# Shaping a minibinder for a response regulator receiver domain

This site poses a problem of mixed chemistry: a binder must cover exposed nonpolar side chains while accommodating acidic residues on one flank and basic residues on the other. The target is a response regulator receiver domain-containing protein from Acetobacteraceae, and the starting design was a 77-residue minibinder that met it with two helices.

Target sequence: MTGAEESCDVVVLEDDELVRDVLTDIIEDEGFAVCPAATADDALAQLDAHRCCSLLLTDIDLGPGPDGFETARVAQERHPALPVIYLTGRPGHANDRRFGPKERFLAKPFRTRELIDAMRSLGVVPQGA

Starting binder: MRLLRRLIRRLQRRIRRGFRAIFDNYEAAMEYAEEQGFSEEDKRAIERFFQRLFNALSQFSRDPKRDFDRLMRRLEQ

Predicted starting complex, target first:
């Protein structure tokens, strides 16, 4: 209980609280510690506070302010080794962008297998694995 | 006051369950399609269906959410 409060494997950036809760549940069910974030600023603050965090999982469409691509750019500037998985309800967003070696895409909805495969391809495993 | 807050929270819980059901049923549908040997074309159609369903619920949830949040704050005063 007390140890789990400080751990963060994945920062989940999603502006819709209800979707963010579901994503958090799905990822925690696979053994990851999740730090949910509603805004780009909160996600960046969480990544700065949790230097051991091994993944940013971000929706591309975040409403007003920076989108997920812009947020990931800043996050990777601050944390160069940090991989990013982008979530999209519109796969066409992915077709307009070249992916770096630490970037992956998943559609919403995604299968648990697709999420885990993307994470493994980036070297991301839960700490309790 | 209390009744309206309870109704809004109940509706939010049902929408949350809707998002989870979309993920769960997508998983089940794709597993079934693989087991039954569906073509890649038919599997892509299932994927597009669930993507549209997710997008529709997300659009619906997002559009009224600001008004719900504003209303809840007013009721908390």
């Amino acid at each position: 209980m007390t140890g789990a409060e400080e751990s963060c494997d994945v920062v989940v950036l999603e502006d819709d609280e209800l979707v963010r809760d579901v994503l958090t549940d799905i990822i925690e069910d696979e053994g990851f510690a999740v730090c949910p974030a509603a805004t780009a600023d909160d996600a960046l603050a969480q990544l700065d506070a949790h230097r051991c965090c091994s993944l940013l999982l971000t929706d591309i469409d975040l409403g007003p302010g920076p989108d997920g691509f812009e947020t990931a750019r800043v996050a990777q500037e601050r944390h160069p080794a940090l991989p990013v998985i982008y979530l999209t309800g519109r796969p066409g967003h992915a077709n307009d962008r070249r992916f770096g070696p630490k970037e992956r895409f998943l559609a919403k909805p995604f299968r648990t297998r697709e999420l885990i495969d993307a994470m493994r391809s980036l070297g991301v495993v839960p700490q309790g694995a | 006051m209390r009744l309206l807050r309870r109704l809004i929270r109940r509706l939010q819980r049902r929408i949350r369950r809707g998002f989870r059901a979309i993920f769960d049923n997508y998983e089940a549908a794709m597993e079934y399609a693989e087991e039954q040997g569906f073509s890649e074309e038919d599997k892509r159609a299932i994927e597009r269906f669930f993507q549209r369903l997710f997008n529709a619920l997300s659009q619906f949830s997002r559009d009224p959410k600001r008004d719900f949040d504003r209303l809840m704050r007013r009721l908390e005063q």

Every structure and binding outcome here was predicted by computation, and none was measured.

The binder's first helix lay across target L18, V19, V22 and I26 and reached the target loop carrying P109, F110 and R111. Its second helix also touched target P109, along with the loops around G89 and D16. Each variant was made from the running best, initially the starting design.

## 1. I15M and Y26N

Combining I15M and Y26N gave a far poorer predicted binder. In the first helix, I15 had rested on target L18, and the Y26 ring had covered target P109, F110 and R111. Asparagine offers much less packing surface, but the variant could not be placed reliably, so neither mutation could be singled out.

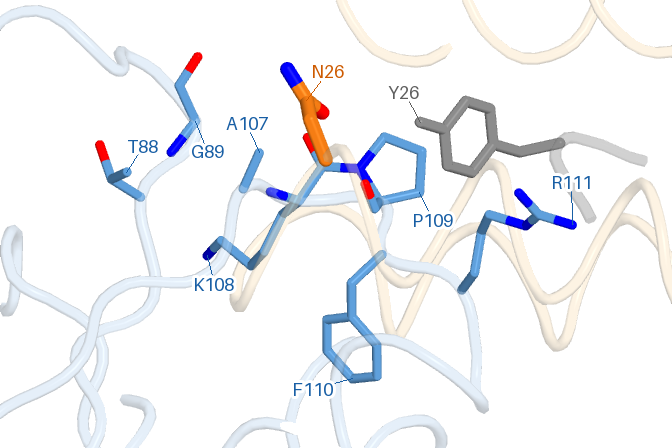
Y26N overlaid on the earlier design's pose, with the old side chain gray, the new one orange and target residues, including P109, F110 and R111, blue. Dashes in these pictures mark polar contacts in a single prediction; the discussion ignores those that don't recur across predictions.

## 2. E31D, E34D and R62K

The variant with E31D, E34D and R62K was a better predicted binder and became the running best. Binder E31 had only grazed target R111, whereas the shorter D31 formed a salt bridge with it. D34 paired with target R111 but no longer R113, and K62 preserved the bridge to target D15. The added charge pair plausibly helped, although it was not tested alone.

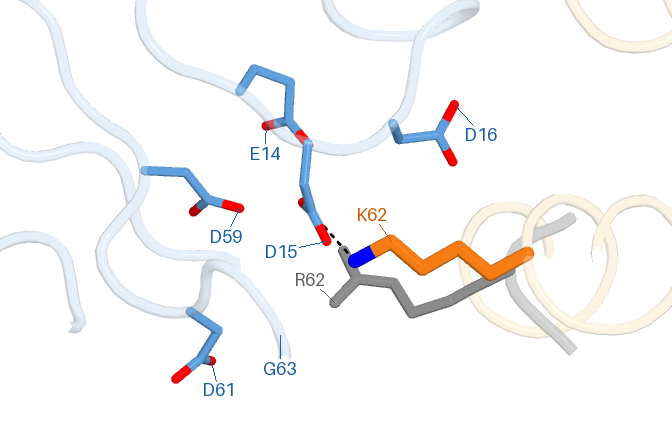
R62K beside target E14, D15 and D16.

## 3. F19H, D34Q and S61N

F19H, D34Q and S61N made a much poorer predicted binder. F19 had lain against target L18 and V19, but the more polar histidine reached only V19. Neutral Q34 gave up the salt bridge to target R111, and N61 lost serine's hydrogen bond to target D16. Any of these scattered losses could have mattered.

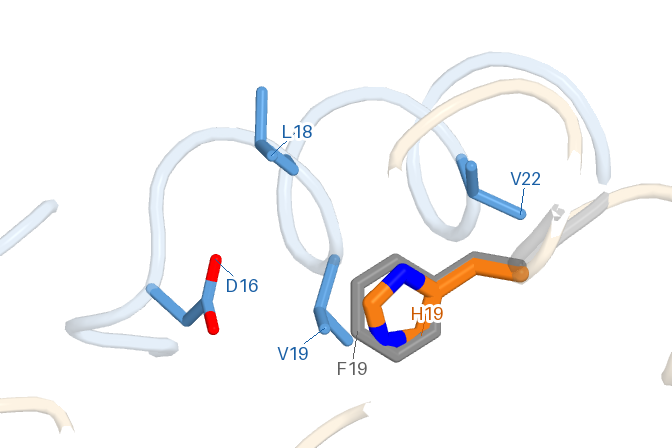
F19H facing target L18, V19 and V22.

## 4. F19S, I22V and E27K

With F19S, I22V and E27K, the design was a far poorer predicted binder. Previously, F19 had touched target L18 and V19, I22 had met target P109, and E27 had hydrogen-bonded to target T112. No dependable pose emerged, so reduced nonpolar bulk and a positive charge near target R111 remained only possible explanations.

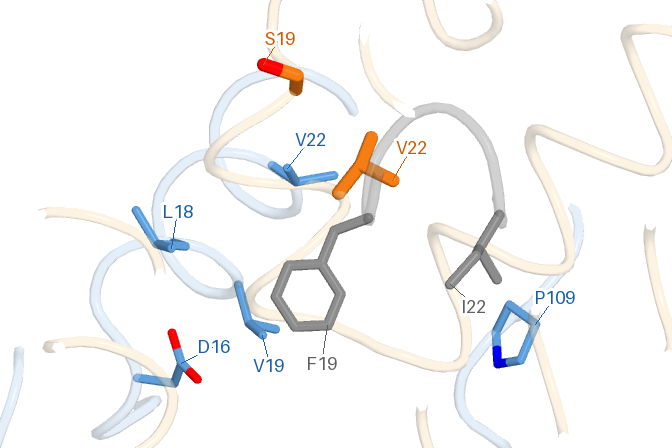
F19S and I22V superimposed on the earlier pose, near target L18, V19 and P109.

## 5. Y26N and M30L

Pairing Y26N with M30L produced a much poorer predicted binder. Y26 had spanned target P109 through R111, while M30, a helical turn away, also leaned on that arginine. Both replacements were shorter, but the modelled complex was too uncertain to show what became of those contacts.

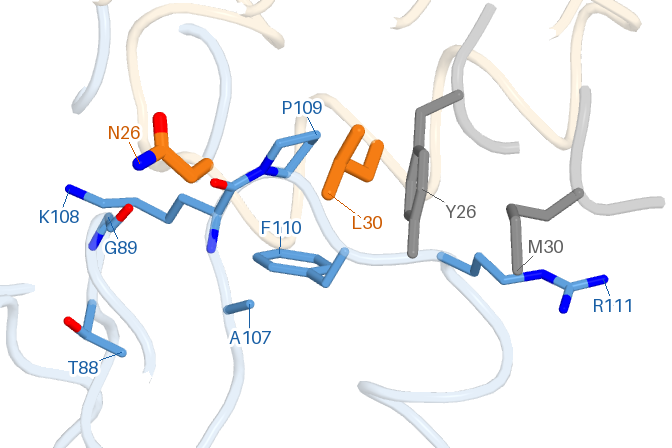
Y26N and M30L laid over the earlier pose, beside target P109, F110 and R111.

## 6. E47R and P64S

E47R and P64S yielded a better predicted binder, and both were carried forward. Neither second-helix position made a lasting target contact before or after. Elsewhere, binder E27 gained packing against target R111, and binder K62 lost its bridge to target D15. These shifts did not clearly explain the gain. Removing a proline may have eased the helix, though E47R could equally have contributed.

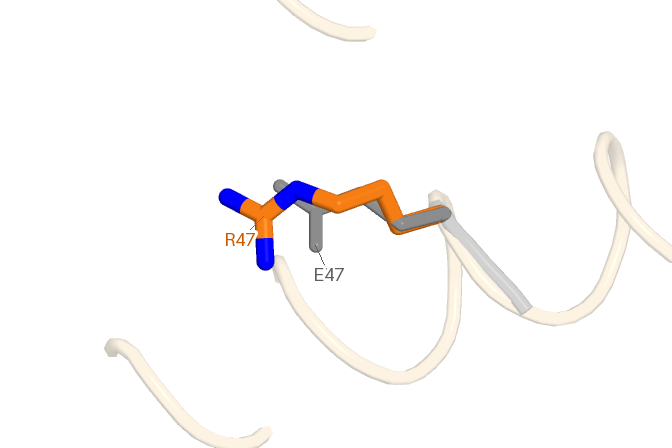
E47R, with no target residue near enough to be drawn.

## 7. R9Y, Y26Q and K62E

The combination of R9Y, Y26Q and K62E was a poorer predicted binder. Q26 still touched target P109 but no longer F110 or R111. R9 had brushed target E17, and K62 target D15 and D16; their replacements made no stable contact. Thinner loop coverage or less positive charge beside acidic residues may have been responsible.

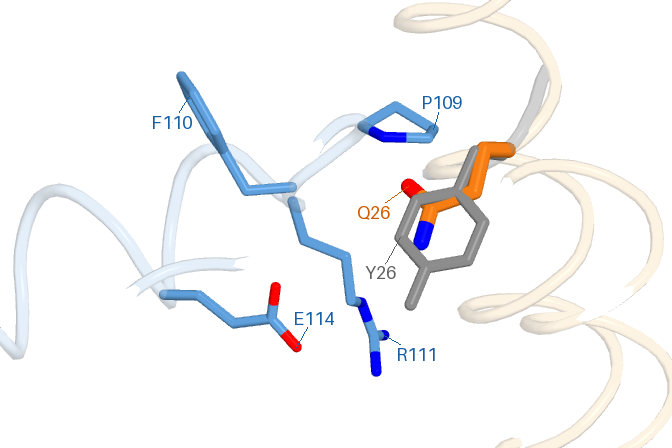
Y26Q next to target P109, F110 and R111.

## 8. Y26N and M30L

On the updated running best, Y26N and M30L gave a comparable predicted binder and were not kept. N26 retained only target P109 from tyrosine's contacts, L30 took over methionine's packing on target R111, and binder F23 gained contact with target L23. The same pair had been very costly before E47R and P64S, which suggests that tolerance at the interface can depend on residues outside it.

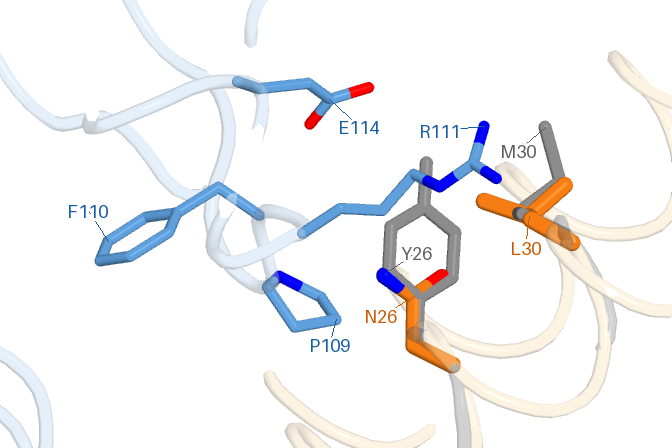
Y26N and M30L alongside target P109, F110 and R111.

## 9. I15M and M30L

I15M with M30L left predicted binding about the same, and the running best stood. M15 still met target L18 and L30 still met target R111, consistent with one nonpolar chain standing in for another. Binder F23 picked up target L23, while binder Q12 and F50 lost their packing on target L18 and P109, respectively.

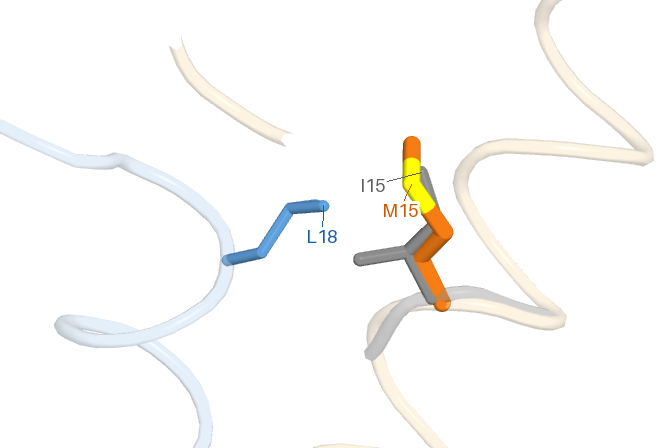
I15M against target L18.

## 10. I22V, F50G and F54I

Together, I22V, F50G and F54I made a far poorer predicted binder. All three original side chains had gathered around target P109. V22 still reached it, but G50 scarcely did, and I54 kept target K108 and P109 while losing V19. A restored bridge from binder K62 to target D15 did not compensate. Removing both rings probably hollowed out the packing, and glycine may also have weakened the second helix.

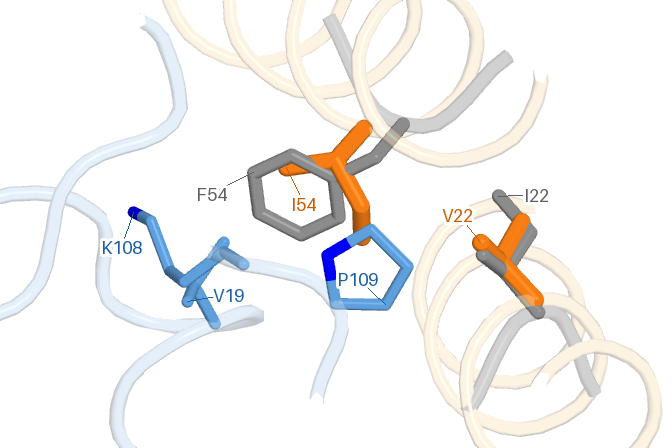
F54I and I22V around target V19, K108 and P109.

## 11. I15M, L53A and S58E

The variant carrying I15M, L53A and S58E was a similar predicted binder and was set aside. M15 preserved contact with target L18, and position 53 stayed off the interface. S58 had skimmed target D16, whereas E58 formed a salt bridge with target K108 but also approached acidic target E14 and D59. Attraction and repulsion may have cancelled. Binder K62 also regained its bridge to target D15.

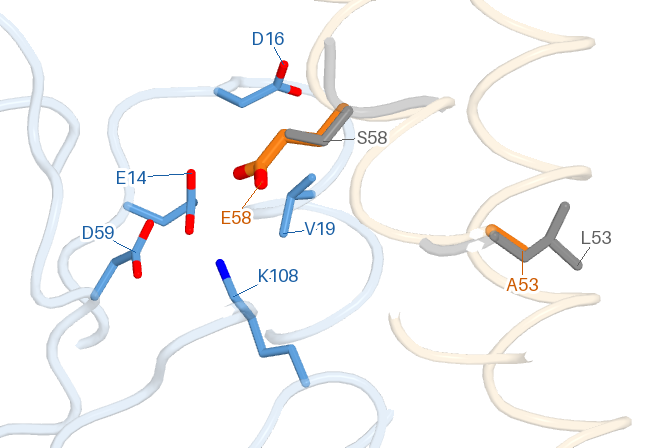
S58E and L53A, with target E14, D59 and K108.

## 12. F38R and S58E

F38R and S58E made neither a better nor a poorer predicted binder, so neither was retained. Position 38, in the binder's loop, had no persistent target contact with either side chain. E58 again sat among target K108, E14 and D59, and binder K62 again paired with target D15. The repeat suggested that a salt bridge may bring little when like charges surround it.

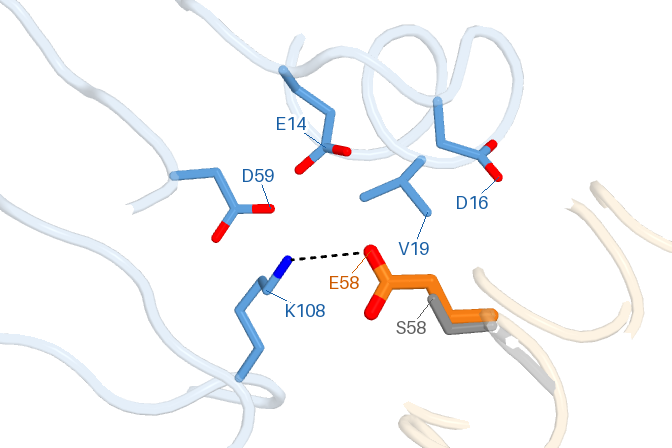
S58E near target E14, D16, D59 and K108.

## 13. Y26L and K62R

Introducing Y26L and K62R gave a roughly equivalent predicted binder, leaving the running best in place. Leucine covered target P109, F110 and R111 as tyrosine had, so that packing did not require a ring. R62 turned lysine's glancing contacts into salt bridges with target E14 and D15. Binder R47 also paired with target E114, while binder E27 lost a hydrogen bond to target T112.

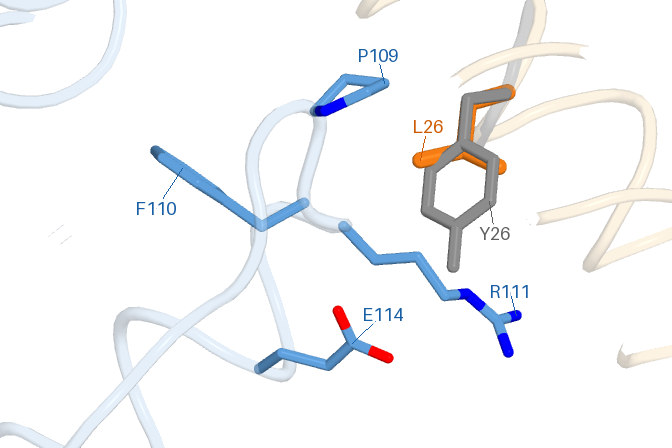
Y26L beside target P109, F110 and R111.

## 14. F23R and Y26F

F23R plus Y26F resulted in a much poorer predicted binder. F23 had joined target V22 and I26 on a helix with P109 and F110 on the loop. Arginine kept only target I26 and hydrogen-bonded to T112. Binder R20 and I22 also lost packing, although binder R47 gained a bridge to target E114. Because F26 preserved tyrosine's contacts, placing a charge in the nonpolar site of F23 was the likelier cause.

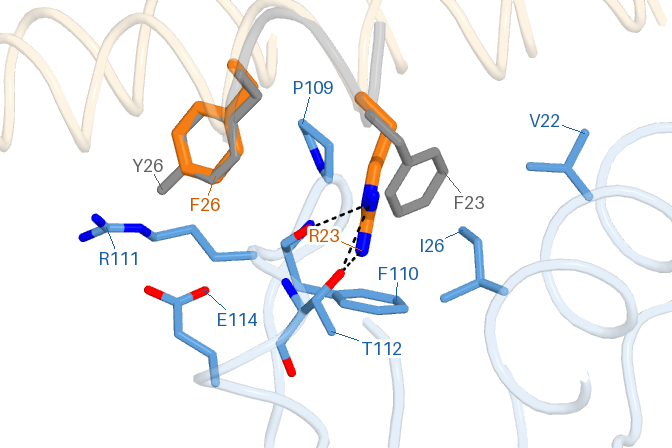
F23R and Y26F among target V22, I26, P109, F110 and T112.

## 15. Q12G and F23I

Q12G and F23I gave a poorer predicted binder. G12 had almost none of glutamine's contact with target L18. I23 held on to target I26 but lost V22, P109 and F110. Nonpolar character may be insufficient there without the reach of a ring, though a glycine within the helix could have shared the blame.

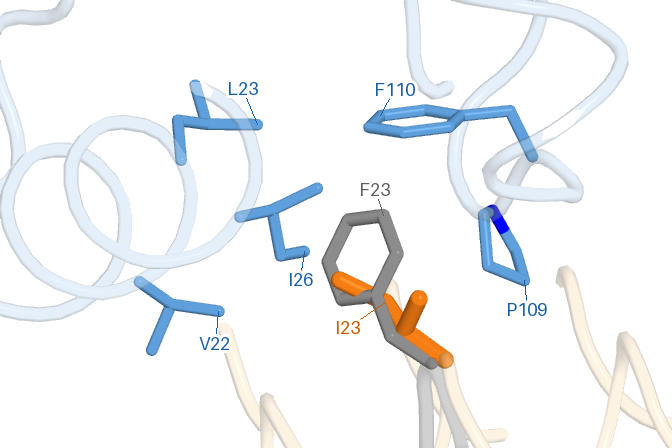
F23I facing target V22, I26, P109 and F110.

## 16. L3F, M30L and D34E

After L3F, M30L and D34E, predicted binding was essentially unchanged, and the mutations were dropped. Position 3 remained without a regular target contact, and L30 lay against target R111 as methionine had. In this background, both D34 and E34 bridged to target R111 and R113, suggesting that either acid served.

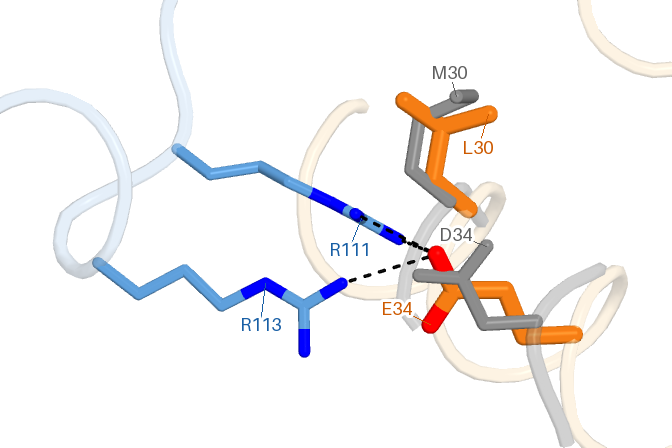
D34E and M30L next to target R111 and R113.

## 17. Y26H, E27L and D31R

The Y26H, E27L and D31R variant was a far poorer predicted binder. H26 kept target P109 and F110 but lost R111. L27 still touched target R111 but no longer hydrogen-bonded to T112, and R31 forfeited the salt bridge to target R111. Binder F19 did gain contact with target V22. Removing two acids and adding a positive charge probably spoiled the match with this basic loop.

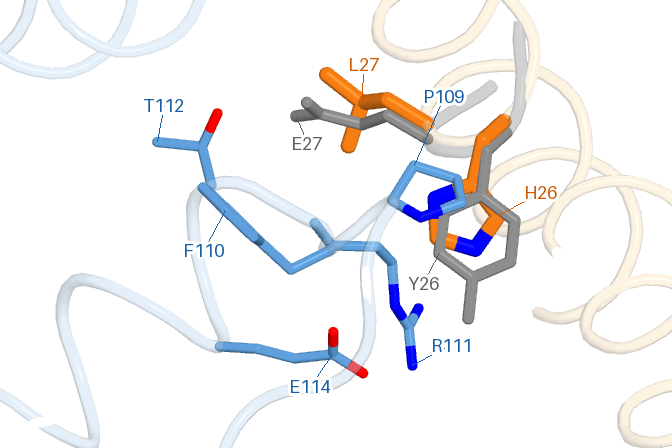
Y26H and E27L near target P109, F110, R111 and T112.

## 18. R9N, F23E and F54N

R9N, F23E and F54N led to a much poorer predicted binder. N9 lost only a faint contact with target E17. E23 retained target I26 and hydrogen-bonded to T112, but left V22, P109 and F110. N54 kept target P109 while losing V19 and K108. Exchanging two central rings for polar groups most likely removed important hydrophobic burial.

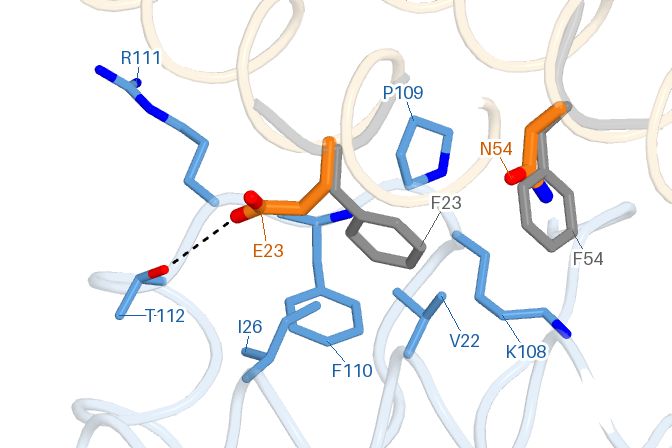
F23E and F54N, with target I26, K108, P109 and T112.

## 19. R20E, D31A and Q51N

With R20E, D31A and Q51N, the design was a comparable predicted binder and did not replace the running best. E20 still touched target V22 but traded a bridge to D29 for a like-charge approach to D25. A31 lost its bridge to target R111, while binder E27 formed one and shed a hydrogen bond to target T112. N51 exchanged packing on target P91 for hydrogen bonds to the backbone of target G89 and K108. Gains and losses may have balanced.

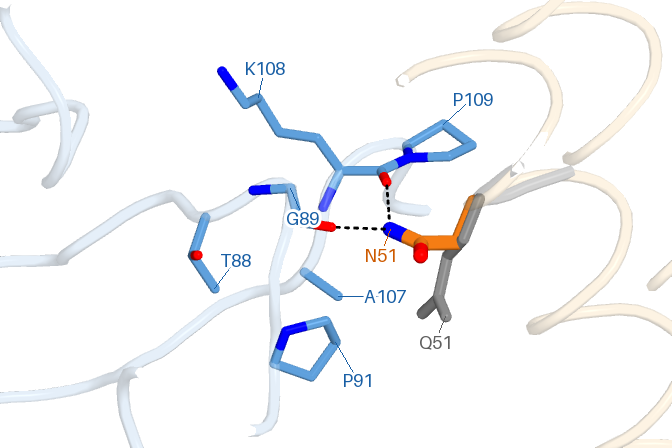
Q51N beside target G89, P91 and K108.

## What this target wants from a binder

The overall best was variant 6, which carried E31D, E34D, E47R, R62K and P64S. It was a far better predicted binder than the starting design, with a confidently modelled interface.

Final binder: MRLLRRLIRRLQRRIRRGFRAIFDNYEAAMDYADEQGFSEEDKRAIRRFFQRLFNALSQFSKDSKRDFDRLMRRLEQ

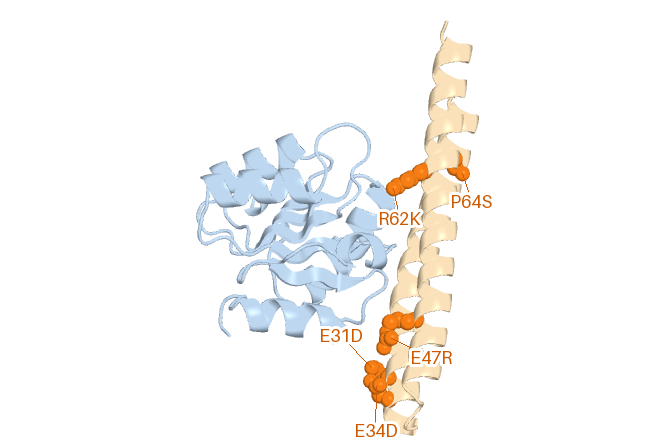
The final complex, with the target pale blue, the binder pale orange and side chains that differ from the start as orange spheres.

The predictions favor an aromatic core: binder F19 on target L18 and V19, F23 between the target's helix and loop, and F50 and F54 joining I22 around target P109. Every variant that replaced one of these phenylalanines fared worse, although always alongside other mutations. Nearby positions appear more forgiving, with isoleucine or methionine at 15, tyrosine or leucine at 26, and methionine or leucine at 30. Polar replacements at 26 look risky and dependent on background.

At the rim, the predictions favor acids at binder positions 27, 31 and 34, facing target R111 through R113, though a neighbour may cover for a missing one. They also accept lysine or arginine at 62 near target D15, with binder S61 hydrogen-bonding to target D16. They argue against shrinking or charging the aromatic core and against pointing positive side chains at the basic loop, and they show no clear reward for an acid at binder position 58, where the target presents both charges.